Engineer: How does an antibody grip a helical surface where alanines and leucines lie among charged side chains? It has to cover the nonpolar parts without stranding a charge away from water. The target is an ABM domain-containing protein from Pseudomonadota, and the binder is an antibody Fv.

Target sequence: MIAVLFELEPLPGKADAYFETAAALRPLLDGVDGFLSIERFESLTTPGKYLSLSFWRNEAAVQAWRNLPPHRSAQARGRNDLFRDYRLCVAEVVRDYGLTHRTSAPDDSRETHG

Starting Fv: VH: EVQLVESGGGLVQPGGSLRLSCAASGFDIKYYLIHWVRQAPGKGLEWVGWILSLLGLSDYADSVKGRFTISADTSKNTAYLQMNSLRAEDTAVYYCARISPRKTYWGQGTLVTVSS VL: DIQMTQSPSSLSASVGDRVTITCRASQDIGILLAWYQQKPGKAPKLLIYSADSLESGVPSRFSGSGSGTDFTLTISSLQPEDFATYYCQQLDLLPYTFGQGTKVEIK

This is the structural model for those sequences.
Amino acid sequence: MIAVLFELEPLPGKADAYFETAAALRPLLDGVDGFLSIERFESLTTPGKYLSLSFWRNEAAVQAWRNLPPHRSAQARGRNDLFRDYRLCVAEVVRDYGLTHRTSAPDDSRETHG
Amino acid sequence: EVQLVESGGGLVQPGGSLRLSCAASGFDIKYYLIHWVRQAPGKGLEWVGWILSLLGLSDYADSVKGRFTISADTSKNTAYLQMNSLRAEDTAVYYCARISPRKTYWGQGTLVTVSS
Amino acid sequence: DIQMTQSPSSLSASVGDRVTITCRASQDIGILLAWYQQKPGKAPKLLIYSADSLESGVPSRFSGSGSGTDFTLTISSLQPEDFATYYCQQLDLLPYTFGQGTKVEIK
Repeated sequence: MIAVLFELEPLPGKADAYFETAAALRPLLDGVDGFLSIERFESLTTPGKYLSLSFWRNEAAVQAWRNLPPHRSAQARGRNDLFRDYRLCVAEVVRDYGLTHRTSAPDDSRETHG
Repeated sequence: EVQLVESGGGLVQPGGSLRLSCAASGFDIKYYLIHWVRQAPGKGLEWVGWILSLLGLSDYADSVKGRFTISADTSKNTAYLQMNSLRAEDTAVYYCARISPRKTYWGQGTLVTVSS
Repeated sequence: DIQMTQSPSSLSASVGDRVTITCRASQDIGILLAWYQQKPGKAPKLLIYSADSLESGVPSRFSGSGSGTDFTLTISSLQPEDFATYYCQQLDLLPYTFGQGTKVEIK
């Protein structure tokens, strides 16, 4: 499972343009085989800085999304017109567990909590 | 100041065609969704379609697919609604709008009447 | 498409009454809900955004609450100028669909 962490700071007055672009792309994203989930966050310490967090079955799925022509166009426009700065991190998920999903929990946590 | 101004409404016969315009000022329509929303007399608000010129993407309500086309001329900062094969049920006030989670901007609306 | 079900379709109330209007989404939309007021012959006017945030210039007698699927617009003390039709709209997924509207009539 792959996590994609996209940190971005829109240019002044361009945050809505970014979010509206993301909204228009969402139906295409939902159609990508291997896309699992996406959510966006705003930084508490740096207002106007955002994180887009997405999860993917594998890197091939991420590449298929990256290569879709509307997404490639959005990336080019973001670099040129929308962002003051951004950082992209692609990571392999080593462990994935939560309050109710315990199959990937560390062994000591499993022995204590189940 | 953000403004949207619709024009081109009028009386048209069933089966006819009409093109509405949405002139935008205070922002570049290339980067924002432009929505068309209509309201039949005495009825509620109905989404018609949207366009995002930046990506060449658009979508339409099932009731108008194949008959209506949304386009934009970014050099004139203007969106268009081309309405073909008009029916009596297309009679409505047509609004263009820019809609985001924290801000909405609506035009004044333009009336389209489809009647014999 | 996300379906928005608004209730009631109409109501009559007296000046000073507390009025509540509900809106239900067919799936979880978080807080991405707006409320509009519309008077005859006018475009919709934004009252509440993000479920509970009051738009600038809107009187404090208007309030919104809810998250997920169930949302409420409240007018704490109805005024004569509040005669209008009210709409909810979800802003989670395109198309941004509307409730069918609630007509508020002043007795």

Analyst: Every structure here, like every gain, loss or neutral effect, is a computed estimate rather than a measurement. Numbering runs sequentially along each chain, not by an antibody scheme. Each design is compared with the incumbent, the best so far.

Engineer: What does heavy-chain L33H, in CDR-H1, do?

Analyst: The predicted effect is strongly negative, and no reliable binding pose emerges. The original leucine rests against target E20 and hydrogen-bonds to it through the backbone. Histidine keeps that backbone, so its flat, polar ring is probably the poor fit.

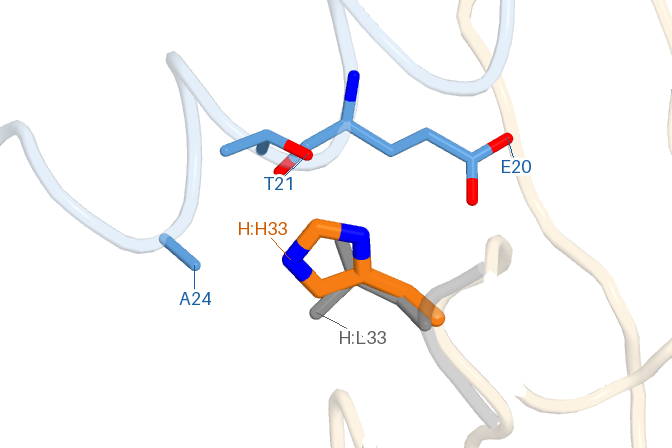
Heavy-chain L33H laid onto the earlier pose near target E20, T21 and A24, with the old side chain gray, the new one orange and target residues blue. In every panel, a dashed line is a polar contact in that particular model; the text goes by what most predictions agree on, which may be fewer bonds.

Engineer: And heavy-chain L52R, in CDR-H2?

Analyst: This has a large negative predicted effect, again without a dependable pose. Leucine covers target T21 and A24. Neither can balance a charge, so arginine would plausibly give up water for little return.

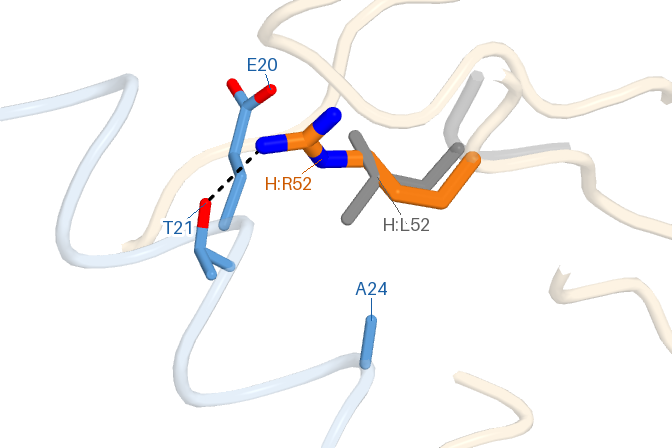
Heavy-chain L52R beside target E20, T21 and A24.

Engineer: What about heavy-chain K30R and S58T with light-chain L94P?

Analyst: Together their predicted effect is strongly negative, and the pose is uncertain. Heavy-chain K30 sits near the like charge of target R77, which arginine would not relieve, while heavy-chain S58 makes no lasting contact. Light-chain L94 leans on target A23, and proline could distort its loop. The blame cannot be divided.

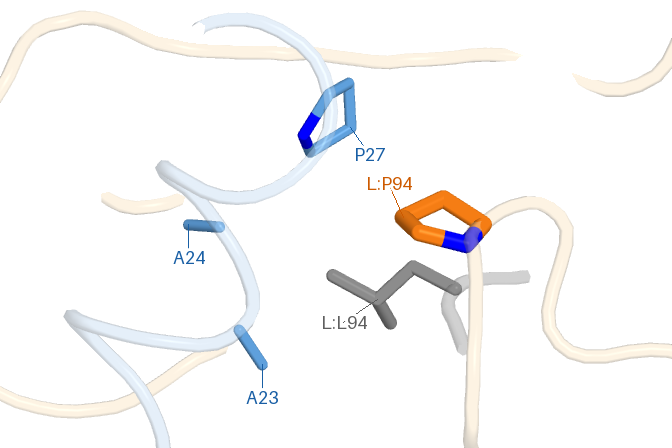
Light-chain L94P near target A23, A24 and P27.

Engineer: Suppose we combine heavy-chain Y32N and L33P with light-chain Y96V.

Analyst: The prediction shows a large negative effect, with no trustworthy pose. Heavy-chain Y32 lies across target D16, A17 and E20 and hydrogen-bonds to the G13 backbone, whereas light-chain Y96 only grazes target A23. Asparagine offers less surface, and proline might disrupt the backbone bond to target E20, but neither is isolated.

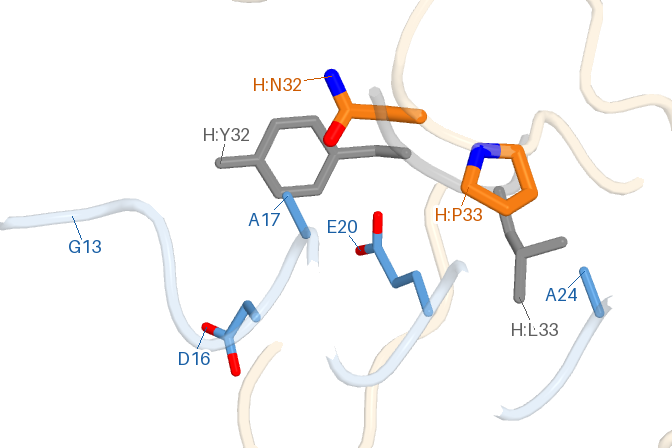
Heavy-chain Y32N and L33P with target G13, D16, A17, E20 and A24.

Engineer: How do heavy-chain I99V and R102N, in CDR-H3, fare with light-chain Y96I?

Analyst: Their predicted effect is sharply negative, leaving the complex poorly defined. The original residues only brush target E20, E42 and A23, respectively, so direct contacts do not explain it. They may support the loops instead.

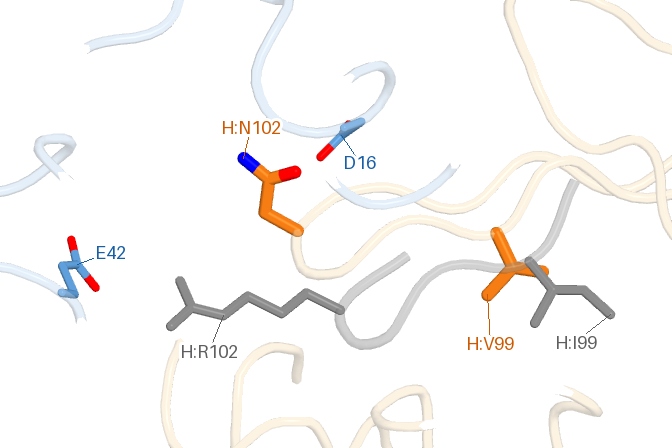
Heavy-chain I99V and R102N with target D16 and E42.

Engineer: What happens with light-chain Y96F alone?

Analyst: The predicted effect is neutral, and the incumbent stays. Phenylalanine skims target A23 just as tyrosine does, while heavy-chain S100 settles against target D16. The hydroxyl appears dispensable.

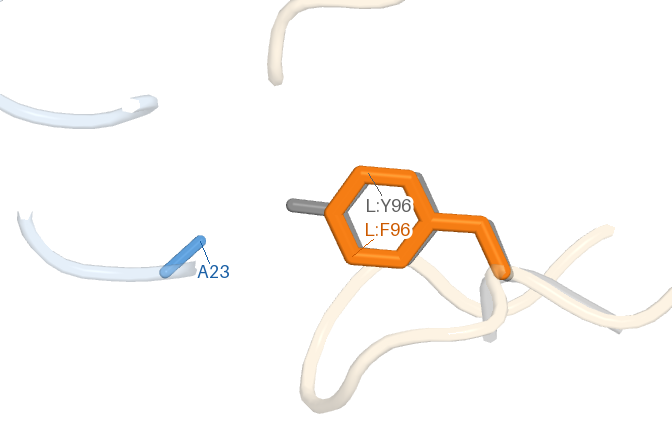
Light-chain Y96F beside target A23.

Engineer: Take heavy-chain I99V, S100P and R102H together.

Analyst: They give a strongly negative predicted effect. Valine loses the faint touch on target E20, proline presses on D16, and histidine grazes D16 where arginine grazed E42. Heavy-chain R98 gains a salt bridge to target E20, and heavy-chain Y31 shifts from target D81 toward R77. But heavy-chain Y32 loses its bond to target G13, and heavy-chain L52 leaves target T21. Reshaping CDR-H3 seems to disturb the other loops.

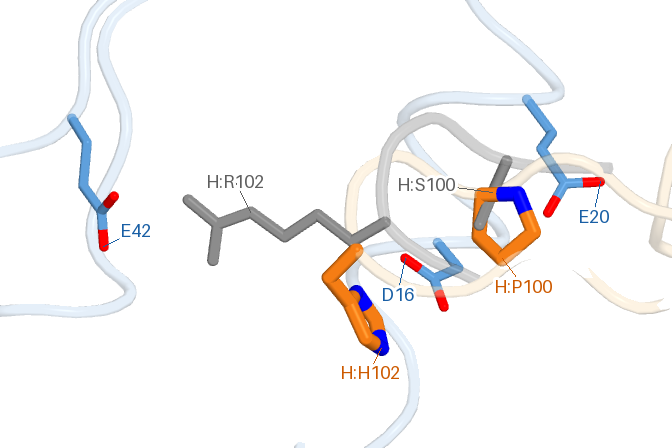
Heavy-chain S100P and R102H with target D16, E20 and E42.

Engineer: What does heavy-chain Y32F do by itself?

Analyst: Its predicted effect is neutral. The hydrogen bond to target G13 disappears, yet the ring still covers D16, A17 and E20. That coverage apparently matters more than the bond.

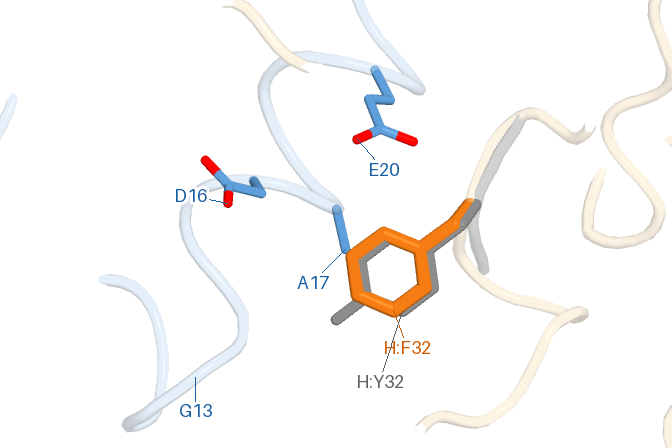
Heavy-chain Y32F with target G13, D16, A17 and E20.

Engineer: And heavy-chain Y31H and S100T with light-chain L94E?

Analyst: A large negative effect is predicted, with no credible pose. Heavy-chain Y31 meets target D81 and L82, hydrogen-bonding to the aspartate, and heavy-chain S100 just reaches target D16 and E20. The light-chain glutamate would put a charge beside nonpolar target A23. That could be costly, though any of these replacements may contribute.

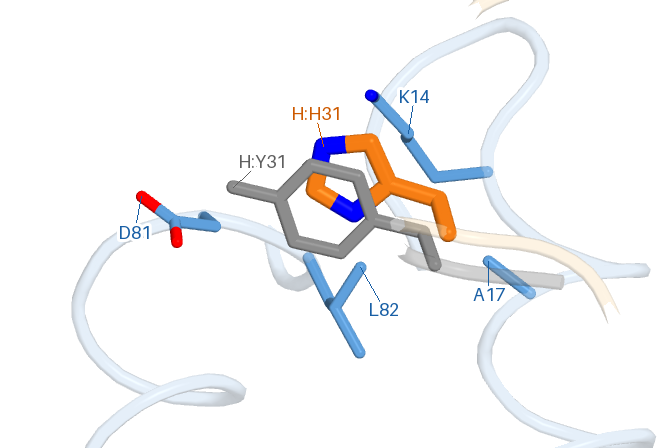
Heavy-chain Y31H laid onto the earlier pose near target K14, A17, D81 and L82.

Engineer: How does heavy-chain W50I, in CDR-H2, compare?

Analyst: The predicted effect is negative. Tryptophan reaches target A24, but isoleucine makes no consistent contact, suggesting that hydrophobicity without reach is insufficient. A new salt bridge from heavy-chain R98 to target E20 does not compensate.

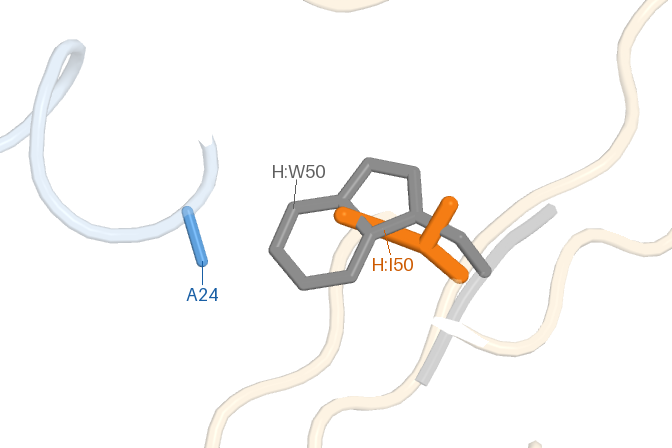
Heavy-chain W50I beside target A24.

Engineer: What about heavy-chain L33I, L54F and T104A?

Analyst: Their predicted effect is positive, and all three carry forward in the new incumbent. Isoleucine keeps the packing and backbone bond with target E20 and adds A24. Phenylalanine extends leucine's contact with target R77 to T21 and A74. Position 104 stays off the target either way. Heavy-chain Y31 now meets target R77 and heavy-chain R98 pairs with target E20, while heavy-chain Y32 loses its bond to target G13. Fuller nonpolar coverage is a plausible cause, but no single replacement can take the credit.

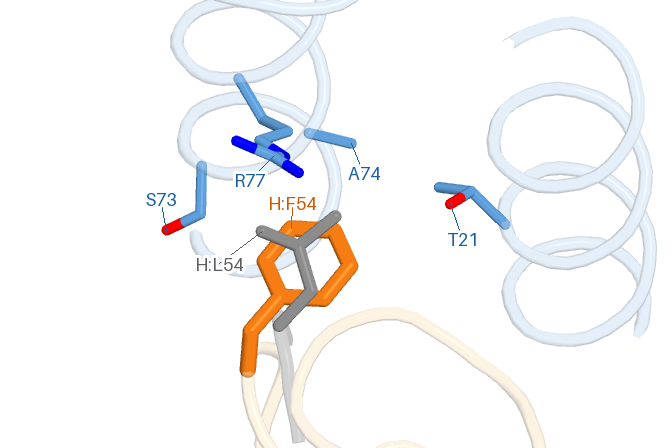
Heavy-chain L54F with target T21, S73, A74 and R77.

Engineer: On that background, what does heavy-chain Y31F do?

Analyst: It is neutral in predicted effect and is not adopted. Either ring lies against target R77, so the hydroxyl seems to add little in this pose.

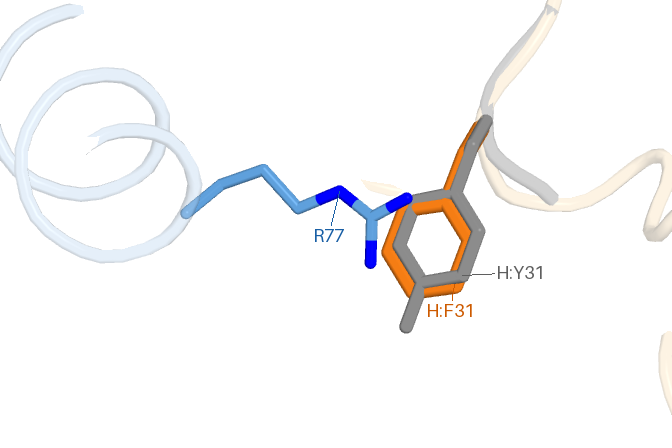
Heavy-chain Y31F beside target R77.

Engineer: And heavy-chain L57G, in CDR-H2?

Analyst: Here the predicted effect is strongly negative. Leucine spans target A24, L28 and P70, and glycine loses that whole patch. Heavy-chain I33 and L52 also let go of target A24, and heavy-chain Y31 of target R77. This leucine probably helps seat its neighbours, though glycine may also loosen the loop.

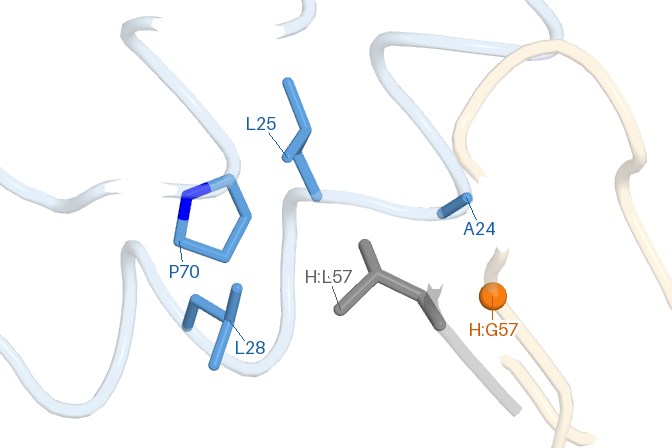
Heavy-chain L57G with target A24, L25, L28 and P70.

Engineer: What comes of heavy-chain Y32M?

Analyst: The predicted effect is neutral, so tyrosine remains. Methionine keeps target D16 and E20 but gives up A17, which heavy-chain Y31 picks up as it leaves target R77. The salt bridge from heavy-chain R98 to target E20 also goes. An aromatic ring seems optional at position 32.

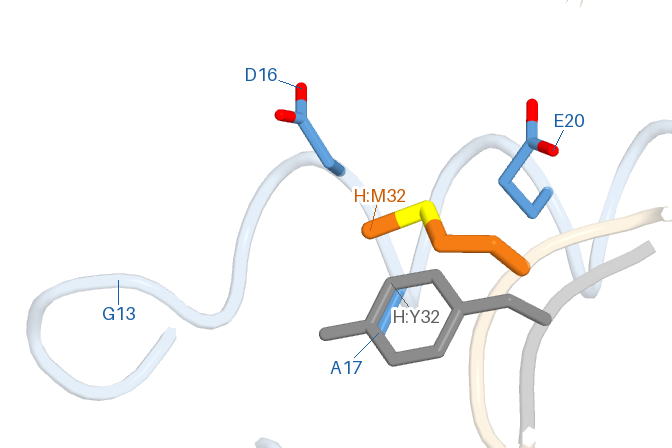
Heavy-chain Y32M with target G13, D16, A17 and E20.

Engineer: Consider heavy-chain Y31E and Y32W with light-chain L94F.

Analyst: The combination has a negative predicted effect. Glutamate adds a salt bridge to target R77, tryptophan keeps tyrosine's contacts, and phenylalanine reaches target A24 as well as A23. However, heavy-chain I33 loses target A24, and heavy-chain R98 loses its bridges to target D16 and E20. Local gains may come at the neighbours' expense, though the responsible replacement is unclear.

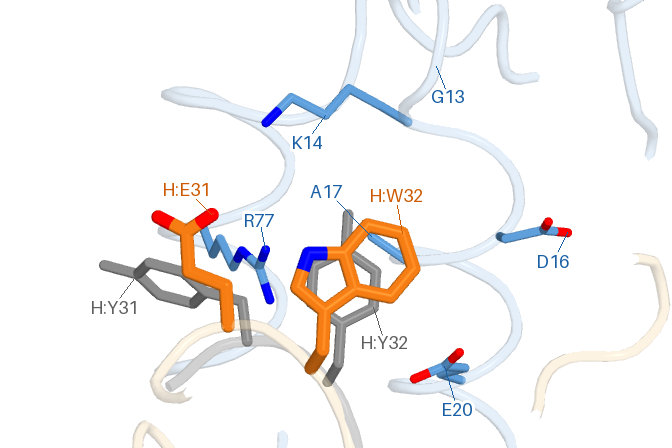
Heavy-chain Y32W and Y31E with target G13, K14, D16, A17, E20 and R77.

Engineer: How about heavy-chain W50F?

Analyst: Its predicted effect is negative. Tryptophan's firm contact with target A24 fades to a graze, although heavy-chain S100 gains target D16. As with isoleucine, the smaller side chain appears to fall short.

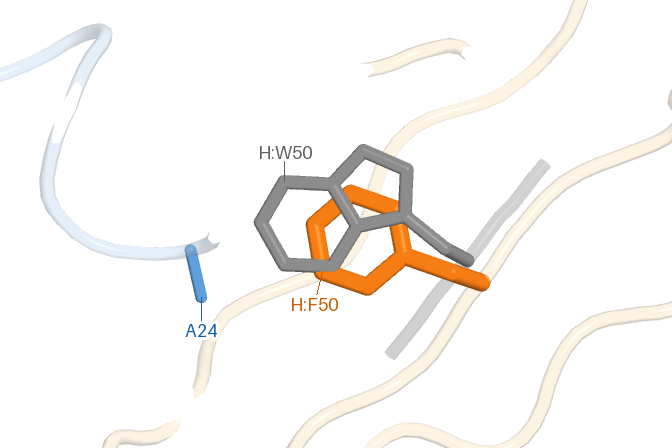
Heavy-chain W50F beside target A24.

Engineer: And heavy-chain L55I, in CDR-H2?

Analyst: The predicted effect is positive, making this the incumbent. Isoleucine keeps target L25 and A74 and trades P70 and S73 for T21. Next door, heavy-chain F54 gains target D81 and L82. Heavy-chain Y31 moves from target R77 to A17, heavy-chain Y32 releases that alanine, and heavy-chain R98 loses its bridge to target E20. Branching nearer the backbone may seat the loop better between the helices.

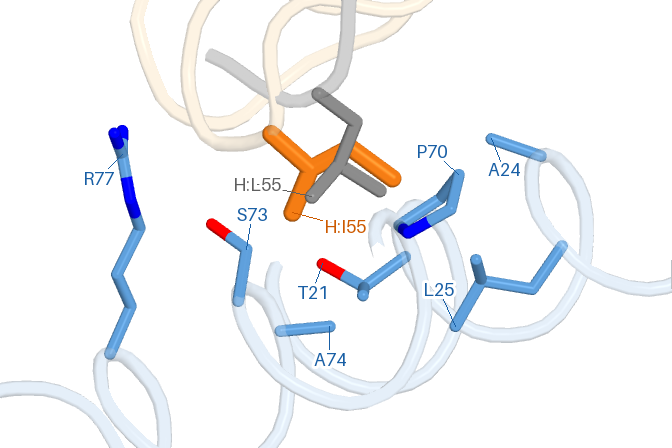
Heavy-chain L55I with target T21, A24, L25, P70, S73, A74 and R77.

Engineer: Which design is best overall?

Analyst: The one carrying heavy-chain L33I, L54F, L55I and T104A. It is predicted to improve on the start, and its interface is modelled with confidence, though real binding is unknown.

Final Fv: VH: EVQLVESGGGLVQPGGSLRLSCAASGFDIKYYIIHWVRQAPGKGLEWVGWILSFIGLSDYADSVKGRFTISADTSKNTAYLQMNSLRAEDTAVYYCARISPRKAYWGQGTLVTVSS VL: DIQMTQSPSSLSASVGDRVTITCRASQDIGILLAWYQQKPGKAPKLLIYSADSLESGVPSRFSGSGSGTDFTLTISSLQPEDFATYYCQQLDLLPYTFGQGTKVEIK

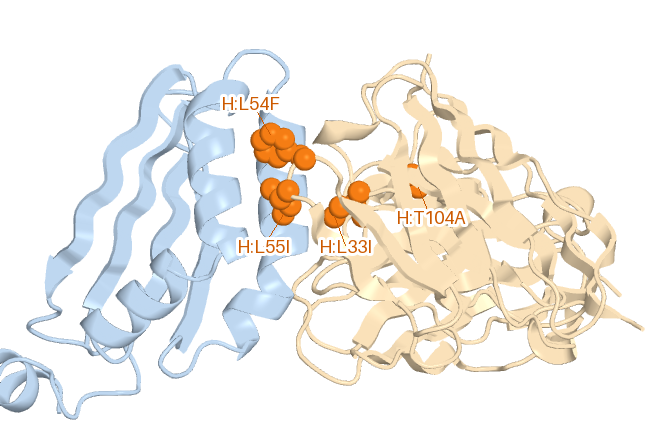
The final complex, with the target pale blue, the binder pale orange and side chains that differ from the start as orange spheres.

Engineer: So what does this target want from a binder?

Analyst: The predictions favor closely fitted nonpolar side chains, chiefly in CDR-H2. Heavy-chain W50 reaches target A24, heavy-chain L52 covers target T21 and A24, heavy-chain I55 fits against target T21, L25 and A74, and heavy-chain L57 covers target L28 and P70. Heavy-chain F54 lies along target R77, D81 and L82, with a backbone hydrogen bond to R77.

In CDR-H1, they favor an aliphatic residue at position 33 that keeps the backbone bond to target E20. Tyrosine or phenylalanine serves at heavy-chain 31, and either of those or methionine at heavy-chain 32. Light-chain L93 and L94 cover the edge at target R26, P27 and A23.

They disfavor shrinking heavy-chain 50 or 57, arginine at heavy-chain 52, histidine at heavy-chain 33, and the combined CDR-H3 changes tried here. Added salt bridges do not reliably help, so preserve the nonpolar fit around target T21 and A24 first.